# Reading a Binding Surface: A Small Helical Binder on an HSP90-like ATPase Domain

## The starting design and how it sits

The target is a histidine kinase/HSP90-like ATPase domain-containing protein from Streptosporangiaceae, a member of a fold family well known for binding ATP. The sequence used may be one domain of the full protein.

Target sequence: MTGISDRHWPITTDLGALRGHVYSHAAMAGLSGERLDNLLIAANEAAINVLEHGGGYGTLSMRRDGSFLTVEVADNVGKLSPQDALRSRPATGASRGFGLWLMGELCDQVDIHQDGGGSRVCLSMRLNGP

The binder is a minibinder of three helices, with a loop between the second and third.

Starting binder sequence: MRLLSFAELKKKYGPFLIADALWRLYQEIREEAEKGEGEDEDESDEVIEERILRRLQEILEEMAEEEAQ

Structure prediction before any mutation:
Amino acid sequence: MTGISDRHWPITTDLGALRGHVYSHAAMAGLSGERLDNLLIAANEAAINVLEHGGGYGTLSMRRDGSFLTVEVADNVGKLSPQDALRSRPATGASRGFGLWLMGELCDQVDIHQDGGGSRVCLSMRLNGP
Amino acid sequence: MRLLSFAELKKKYGPFLIADALWRLYQEIREEAEKGEGEDEDESDEVIEERILRRLQEILEEMAEEEAQ
């Protein structure tokens, strides 16, 4: 257990509660200001993607990997692919591409992984910077 | 109205209101698609993005007015 940064929450329509968890745990990990705001918005977008396009069931977790804080949003449908993270950088189609584009604008890194039963969107922010 | 960029909206309204507004926006888009009123046409990415940002700004202005009352 790496302390307060390793937490898991189910994704529900109570996005306010989820945002509160992300905000407080990211702040405790040392993220602040605009960068904390950005991660909160990006995590919100990823959670919405699960509710609207990922079958409605998923989890949000947070972990710290050295100097990075990562929010991971997992679904059990697997429609998002690694290529979606690479190709979201201009939006295509209204709702389909906008959220992914926004995540890429707000986070230091966005990765998408597929494993058998679902997709995982990983939103990463550097914790120590000048 | 003057269309603000996402960065300008974020500065003006803050992250929590932006997040709430985005949720409302996507629900509207879903409802329009279910009624066949969505974006079925061949529109450029720029036109689509502008429409999304304009609607997001409208929602944020409505929410801010509600909080001021």

All structures here are computed models, and every change in binding was likewise predicted, not measured.

In the starting model, helix 2 runs through the middle of the interface. The binder's Trp23 lies against the target's Leu15, Ile48, Leu51 and Glu52, while Tyr26 touches Ile48 and hydrogen-bonds to Glu45. Phe16 meets the target's Tyr23 and Leu40. Charge pairs join the binder's Asp20 to the target's Arg19, and Arg30 to Glu52. On helix 1, Phe6 sits among the target's Ile41, Leu102 and Leu106, and Lys10 forms a salt bridge with Glu34. Helix 3 brings Ile48 and Ile52 to the target's Ala94, with Phe98 also touching Ile52.

## The middle of helix 2 and the loop

The first candidate carried W23F and L53S. The pair was evaluated for its effect on binding to the target, and the predicted call is strongly unfavorable. Trp23 had covered the target's Leu15, Ile48, Leu51 and Glu52; Leu53, on helix 3, had only grazed Phe98. The model gave no dependable placement for the edited binder, so its new contacts cannot be read. Phenylalanine is smaller than tryptophan and may have filled this broad site less well, but the two edits were not separated.

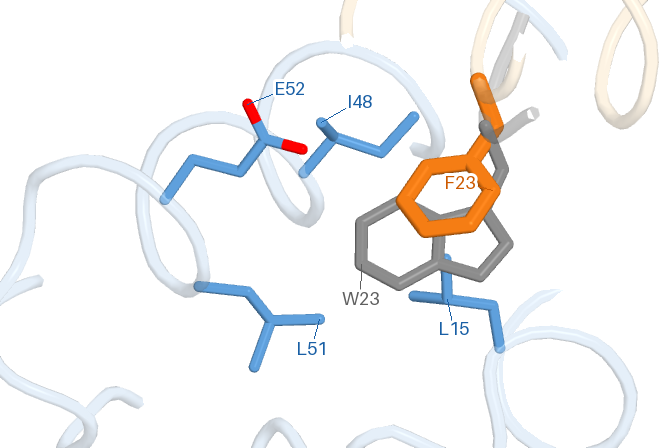
Close-up of W23F, with the old side chain in gray, the new one in orange and the target's Leu15, Ile48, Leu51 and Glu52 in blue. These views use one predicted model apiece and draw its polar contacts as dashes; the text follows the consensus of the predictions, so the two can differ.

The next candidate made one edit in the loop, E39D. Its binding to the target was assessed, and the variant is modelled to bind about as strongly as the best design so far, which remained the starting design. Glu39 had rested against the target's Ala94; Asp39 held no lasting contact. Ala94 offers no charge for an acid to pair with, which may be why losing this contact cost so little.

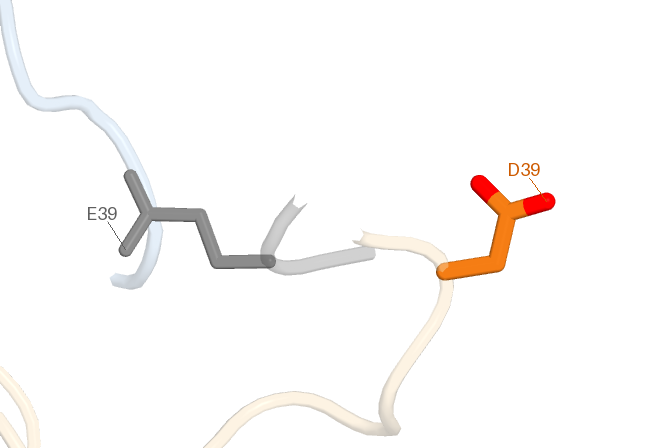
Close-up of E39D, with the old binder laid onto the new pose and no target residue close enough to be drawn.

Y26K and E39D came next, together. With both in place, the complex with the target is predicted to form far less readily. Since E39D alone had made little difference, the loss points to Y26K. Tyr26 had hydrogen-bonded to the target's Glu45 and covered Ile48. Lys26 gained a salt bridge with Glu45 and a hydrogen bond to Asn49, and the binder's Gln27 gained one to Glu52. The new polar contacts probably did not make up for the missing aromatic ring.

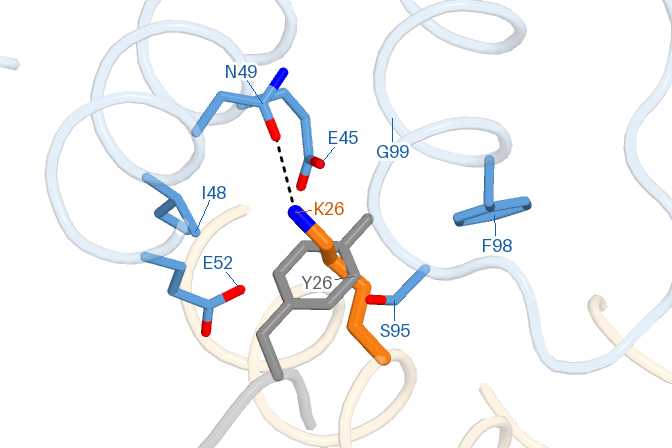
Close-up of Y26K beside the target's Glu45, Ile48, Asn49, Glu52, Ser95, Phe98 and Gly99.

The following candidate joined P15A to L22G, both on helix 2. Following these edits, the binder is expected to bind the target much less tightly. Pro15 had touched the target's Asp37 and Ile41, and Leu22 had touched Glu45. The edited complex had no pose firm enough to interpret. Glycine has no side chain to offer at position 22, a plausible part of the problem, though the pair leaves the blame undivided.

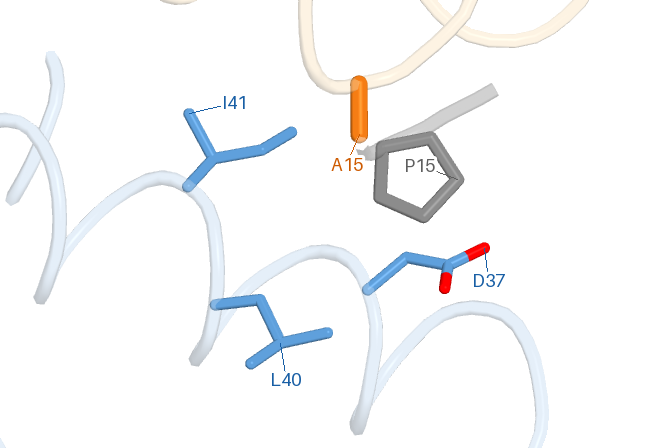
Close-up of P15A near the target's Asp37, Leu40 and Ile41.

## Around the target's Glu45 and Ser95

The next candidate returned to position 26 with Y26H alone. Per the model, this edit probably boosts affinity for the target, and it was carried forward as the new best design. Tyr26 had hydrogen-bonded to Glu45 and lain against Glu45 and Ile48. His26 made the same listed contacts, so they do not explain the gain. They do show that a smaller, polar aromatic ring can keep both halves of the job.

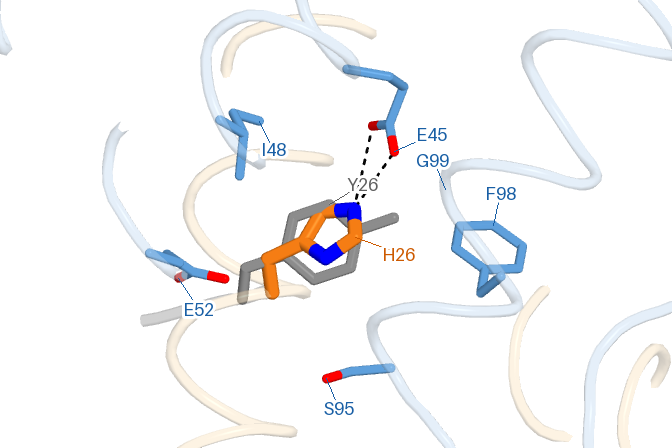
Close-up of Y26H beside the target's Glu45, Ile48, Glu52, Ser95, Phe98 and Gly99.

Q27F and I48D were then added to that design. The pair was evaluated for its effect on binding, and the predicted call is unfavorable. Gln27, on helix 2, had lightly touched the target's Glu52, and Ile48, on helix 3, had lightly touched Gly93. Neither replacement kept a stable contact, and the binder's Phe16 lost its contact with Arg19. A charged aspartate may suit this largely nonpolar edge poorly, but the separate effects remain unknown. The Y26H design stayed the best.

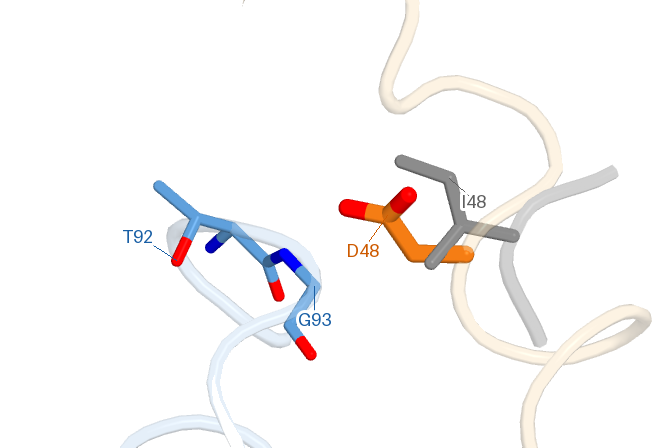
Close-up of I48D near the target's Thr92 and Gly93.

The next candidate combined R30N on helix 2 with E39I in the loop. Assessed for binding to the target, the variant is predicted to bind more strongly than the best design so far, and both edits were carried forward. In that design, Arg30 had made only slight contact with Glu52. Asn30 hydrogen-bonded to Glu52 and Ser95, including the backbone of Ser95. Ile39 came lightly against Ala91, where Glu39 had held nothing steady. Elsewhere, His26 gained a hydrogen bond to Ser95, Ile29 reached Ala94, and the backbone of Ala19 gained a hydrogen bond to Arg19. The added polar contacts may have helped, but the pair shares the credit.

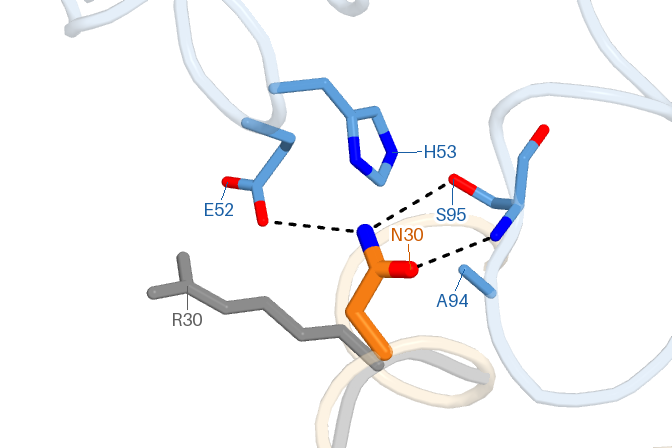
Close-up of R30N near the target's Glu52, His53, Ala94 and Ser95.

## The ends of helix 2, helix 1 and helix 3

F16L was tried alone, near the start of helix 2. With this edit, the complex with the target is predicted to form less readily. Phe16 had covered the target's Arg19, Tyr23 and Leu40; Leu16 kept only a light touch on Arg19. The backbone hydrogen bond from the binder's Ala19 to Arg19 also disappeared. Leucine is smaller and lacks the aromatic ring, which probably left this patch less well covered.

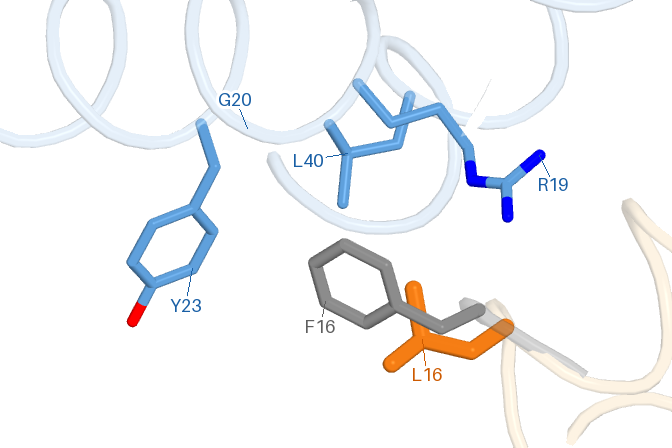
Close-up of F16L near the target's Arg19, Gly20, Tyr23 and Leu40.

P15A returned, this time with E41P in the loop. Following the two edits, the binder is expected to bind the target less tightly. Ala15 still met Asp37 and Ile41, as Pro15 had. Glu41 had lightly touched Ala91 and Thr92, and Pro41 kept only Ala91. Ala19's backbone hydrogen bond to Arg19 was lost. These modest changes do not settle which edit mattered, and the best design so far was unchanged.

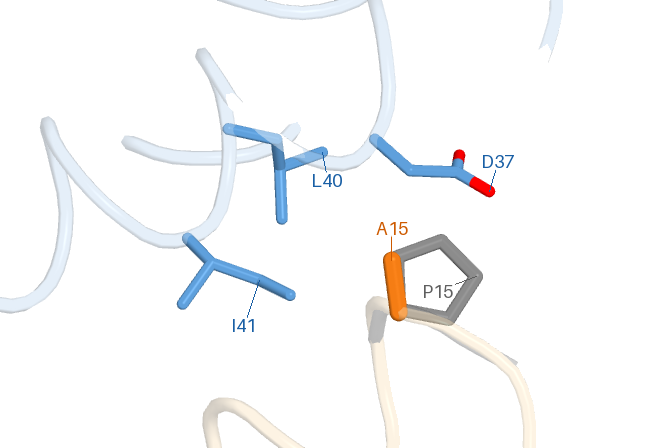
Close-up of P15A, in the candidate with E41P, near the target's Asp37, Leu40 and Ile41.

On helix 3, I52L was tested by itself. Per the model, it probably lowers affinity for the target. Ile52 had touched Phe98; Leu52 touched both Phe98 and Pro90. Yet Asn30, over on helix 2, lost its hydrogen bond to the backbone of Ser95. Leucine and isoleucine are alike in size and greasiness, so the local contacts do not account for the drop. The lost hydrogen bond may have contributed.

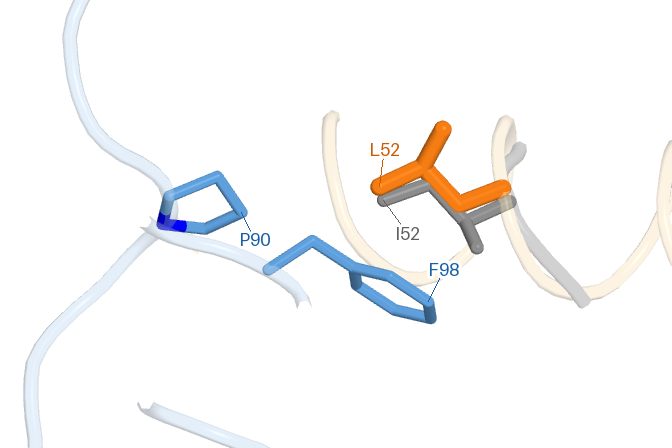
Close-up of I52L beside the target's Pro90 and Phe98.

F6G, a single edit on helix 1, followed. It was evaluated for its effect on binding to the target, and the predicted call is unfavorable. Phe6 had sat against three nonpolar target residues, Ile41, Leu102 and Leu106. Gly6 kept no steady contact with any of them. The likely reason is plain: glycine has no side chain with which to cover this greasy patch.

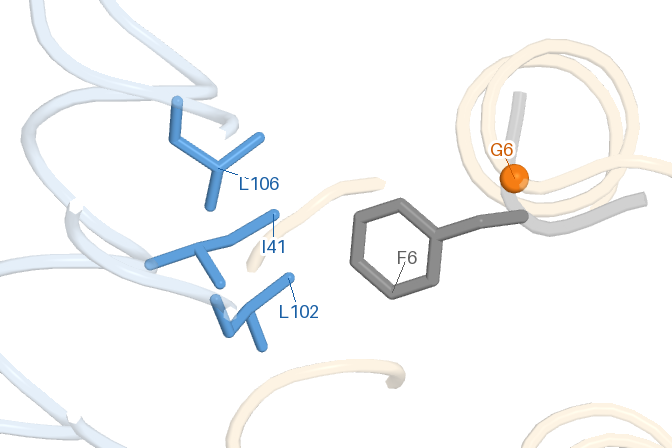
Close-up of F6G near the target's Ile41, Leu102 and Leu106.

The next candidate paired P15R with D45Y. Assessed for binding to the target, the variant is modelled to bind far less strongly than the best design so far. Pro15 had touched Asp37 and Ile41, while Asp45, on helix 3, had formed a salt bridge with Arg89 and touched Pro90. No trustworthy pose emerged to show what replaced these contacts. Tyrosine cannot supply the negative charge that had paired with Arg89, a possible factor, but P15R may have done as much harm.

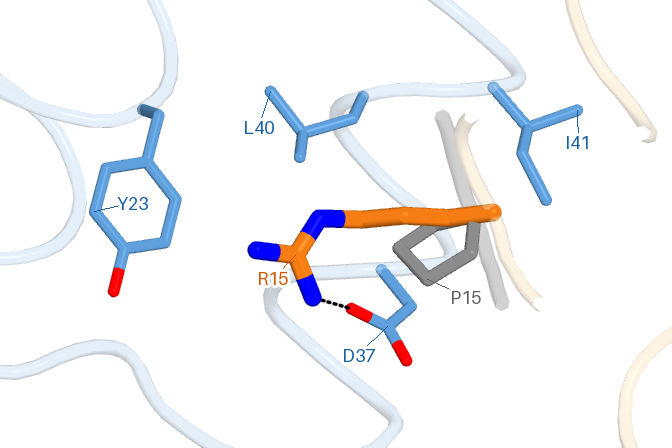
Close-up of P15R near the target's Tyr23, Asp37, Leu40 and Ile41.

## Charged and polar positions and their neighbors

H26E and A33V were tried together on helix 2. With both edits, the complex with the target is predicted to form far less readily. His26 had hydrogen-bonded to Glu45 and Ser95 and also touched Ile48 and Phe98. Glu26 kept contact with Ser95 but stood close to Glu45. Val33, like Ala33 before it, only brushed Ala94. Phe6 also lost Ile41, and Ala19 its backbone hydrogen bond to Arg19. Repulsion between two acids is a likely contributor, although A33V was not tested apart.

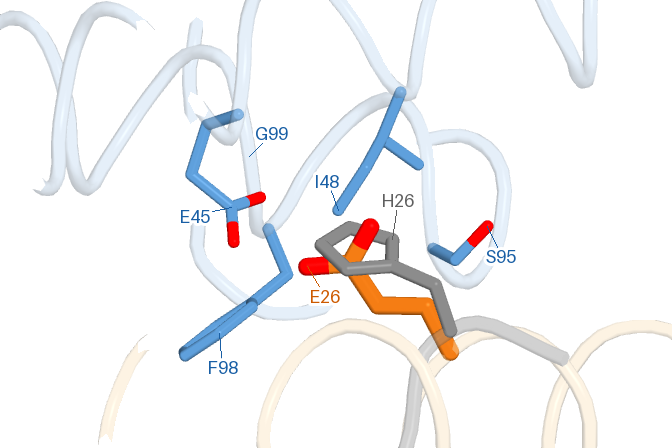
Close-up of H26E beside the target's Glu45, Ile48, Ser95, Phe98 and Gly99.

K10Y, on helix 1, arrived with Q27H. Following these edits, the binder is expected to bind the target less tightly. Lys10 had made a salt bridge with Glu34, a hydrogen bond to Asn38 and contact with Ile41. Tyr10 instead touched Glu34 and Asp37, with a hydrogen bond to Asp37. His27, like Gln27, made only light contact with Glu52. Leu22 shifted from Phe98 toward Glu45, and Phe16 and Ala19 lost contacts with Arg19. Losing a positive charge beside acidic residues may explain part of the drop.

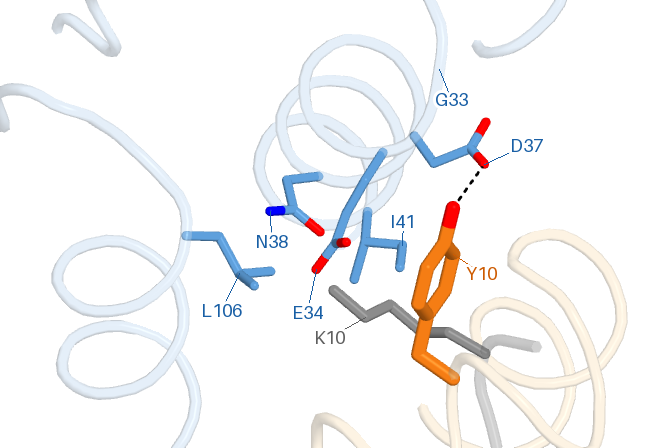
Close-up of K10Y near the target's Gly33, Glu34, Asp37, Asn38, Ile41 and Leu106.

L22E changed a single residue on helix 2. Per the model, it probably lowers affinity for the target by a large margin. Leu22 had touched the nonpolar Phe98 and Leu102. Glu22 lost both, and although it hydrogen-bonded to Asn44, it sat close to Glu45. Phe16 and Ala19 lost contacts with Arg19, and Asn30 lost its bond to the backbone of Ser95. An acid was probably a poor fit between greasy residues and another acid.

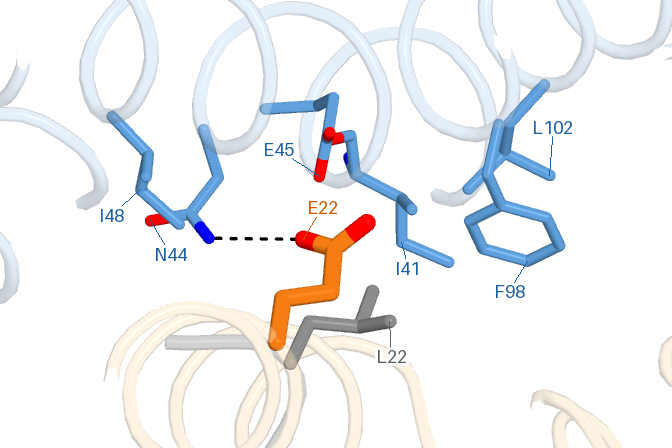
Close-up of L22E near the target's Ile41, Asn44, Glu45, Ile48, Phe98 and Leu102.

F6I was next, in company with N30A. The pair was evaluated for its effect on binding, and the predicted call is unfavorable. Ile6 touched only Leu102, where Phe6 had also reached Ile41 and Leu106. Ala30 gave up the hydrogen bonds to Glu52 and Ser95, keeping a faint contact with Glu52. Nearby contacts were reshuffled: Leu53 gained Phe98, while Leu22 lost it. Alanine's side chain cannot hydrogen-bond, and isoleucine is smaller than phenylalanine, so either edit could have contributed.

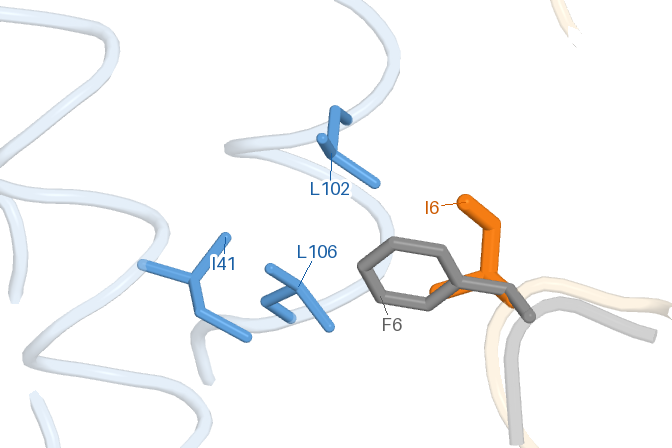
Close-up of F6I near the target's Ile41, Leu102 and Leu106.

K10A was then combined with A33F. Assessed for binding to the target, the variant is predicted to bind far less strongly than the best design so far. Ala10 held none of the contacts that Lys10 had made with Glu34, Asn38 and Ile41. Phe33 gained contact with Gly93 and Ala94, while Phe16 and Ala19 again lost contacts with Arg19. The missing charge opposite Glu34 is a reasonable suspect, but the bulky Phe33 cannot be cleared.

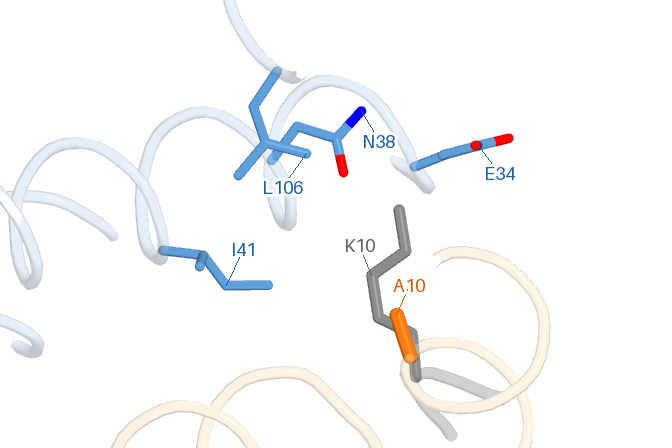
Close-up of K10A near the target's Glu34, Asn38, Ile41 and Leu106.

## Helix 3 at the target's Arg89 and Trp101

P15A appeared once more, now with D45N on helix 3. With both edits, the complex with the target is predicted to form less readily. Ala15 again kept Asp37 and Ile41. Asn45 still touched Arg89 but lost the salt bridge and the contact with Pro90, and Phe16 and Ala19 lost contacts with Arg19. Asparagine is neutral, so the lost charge pairing is a likely contributor, though P15A was never tried alone.

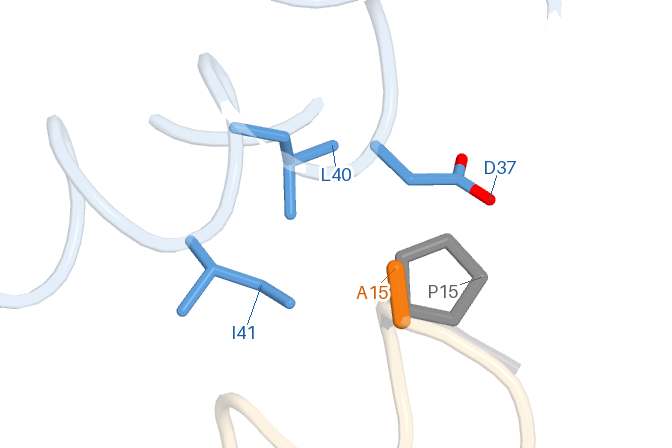
Close-up of P15A, in the candidate with D45N, near the target's Asp37, Leu40 and Ile41.

The next candidate carried Q27R on helix 2 and E49L on helix 3. Following these edits, the binder is expected to bind the target more tightly, and both were carried forward. Arg27, like Gln27, made only light contact with Glu52. Glu49 had touched Trp101 alone; Leu49 touched Trp101, Phe98 and Pro90. A nonpolar side chain probably suits those neighbors better than an acid, but Q27R was not tested separately.

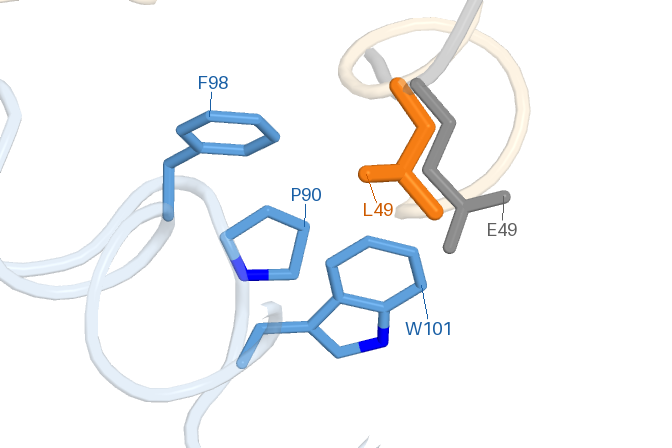
Close-up of E49L beside the target's Pro90, Phe98 and Trp101.

## The best design and what this target wants

That last candidate is the overall best. It carries Y26H, Q27R, R30N, E39I and E49L, and is predicted to bind far more strongly than the starting design.

Final binder sequence: MRLLSFAELKKKYGPFLIADALWRLHREINEEAEKGEGIDEDESDEVILERILRRLQEILEEMAEEEAQ

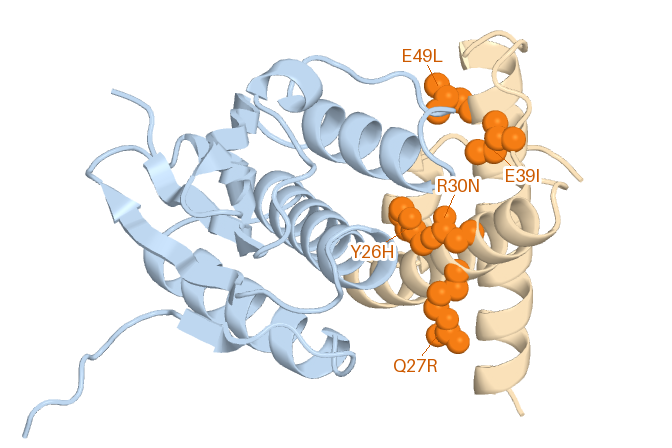
The whole final complex, with the target in pale blue, the binder in pale orange and the side chains that differ from the start as orange spheres.

The predictions favor a binder that covers the target's greasy patches with well-sized nonpolar side chains and places charge only where it finds an opposite partner.

Positions 6 and 16 favor phenylalanine. Single edits to glycine at 6 and leucine at 16 were both unfavorable, and isoleucine at 6 also lost ground, though alongside N30A. Position 22 wants a nonpolar side chain such as leucine; glutamate there was strongly unfavorable by itself. Trp23 looks worth keeping for its broad contact, but its one replacement was tested in a pair.

Position 26 favors an aromatic ring that can also hydrogen-bond near the target's Glu45. Histidine was preferred to tyrosine, while lysine and glutamate fared far worse, the latter alongside A33V. At position 30, asparagine makes useful-looking hydrogen bonds to Glu52 and Ser95, but its value was never isolated.

Lysine at 10 and aspartate at 45 match the target's Glu34 and Arg89 in charge. Every replacement at either position came in a less favorable pair, so keeping both is prudent rather than proven. On helix 3, isoleucine is favored over leucine at 52, and leucine at 49 looks promising near Pro90, Phe98 and Trp101.

Some positions stay open. Position 39 tolerated aspartate, and isoleucine there came with a favorable partner. Changes at 15, 27 and 33 were always paired, so their own effects are unknown. Above all, the predictions advise against placing an acid beside Glu45, or trimming the side chains that cover the nonpolar patches.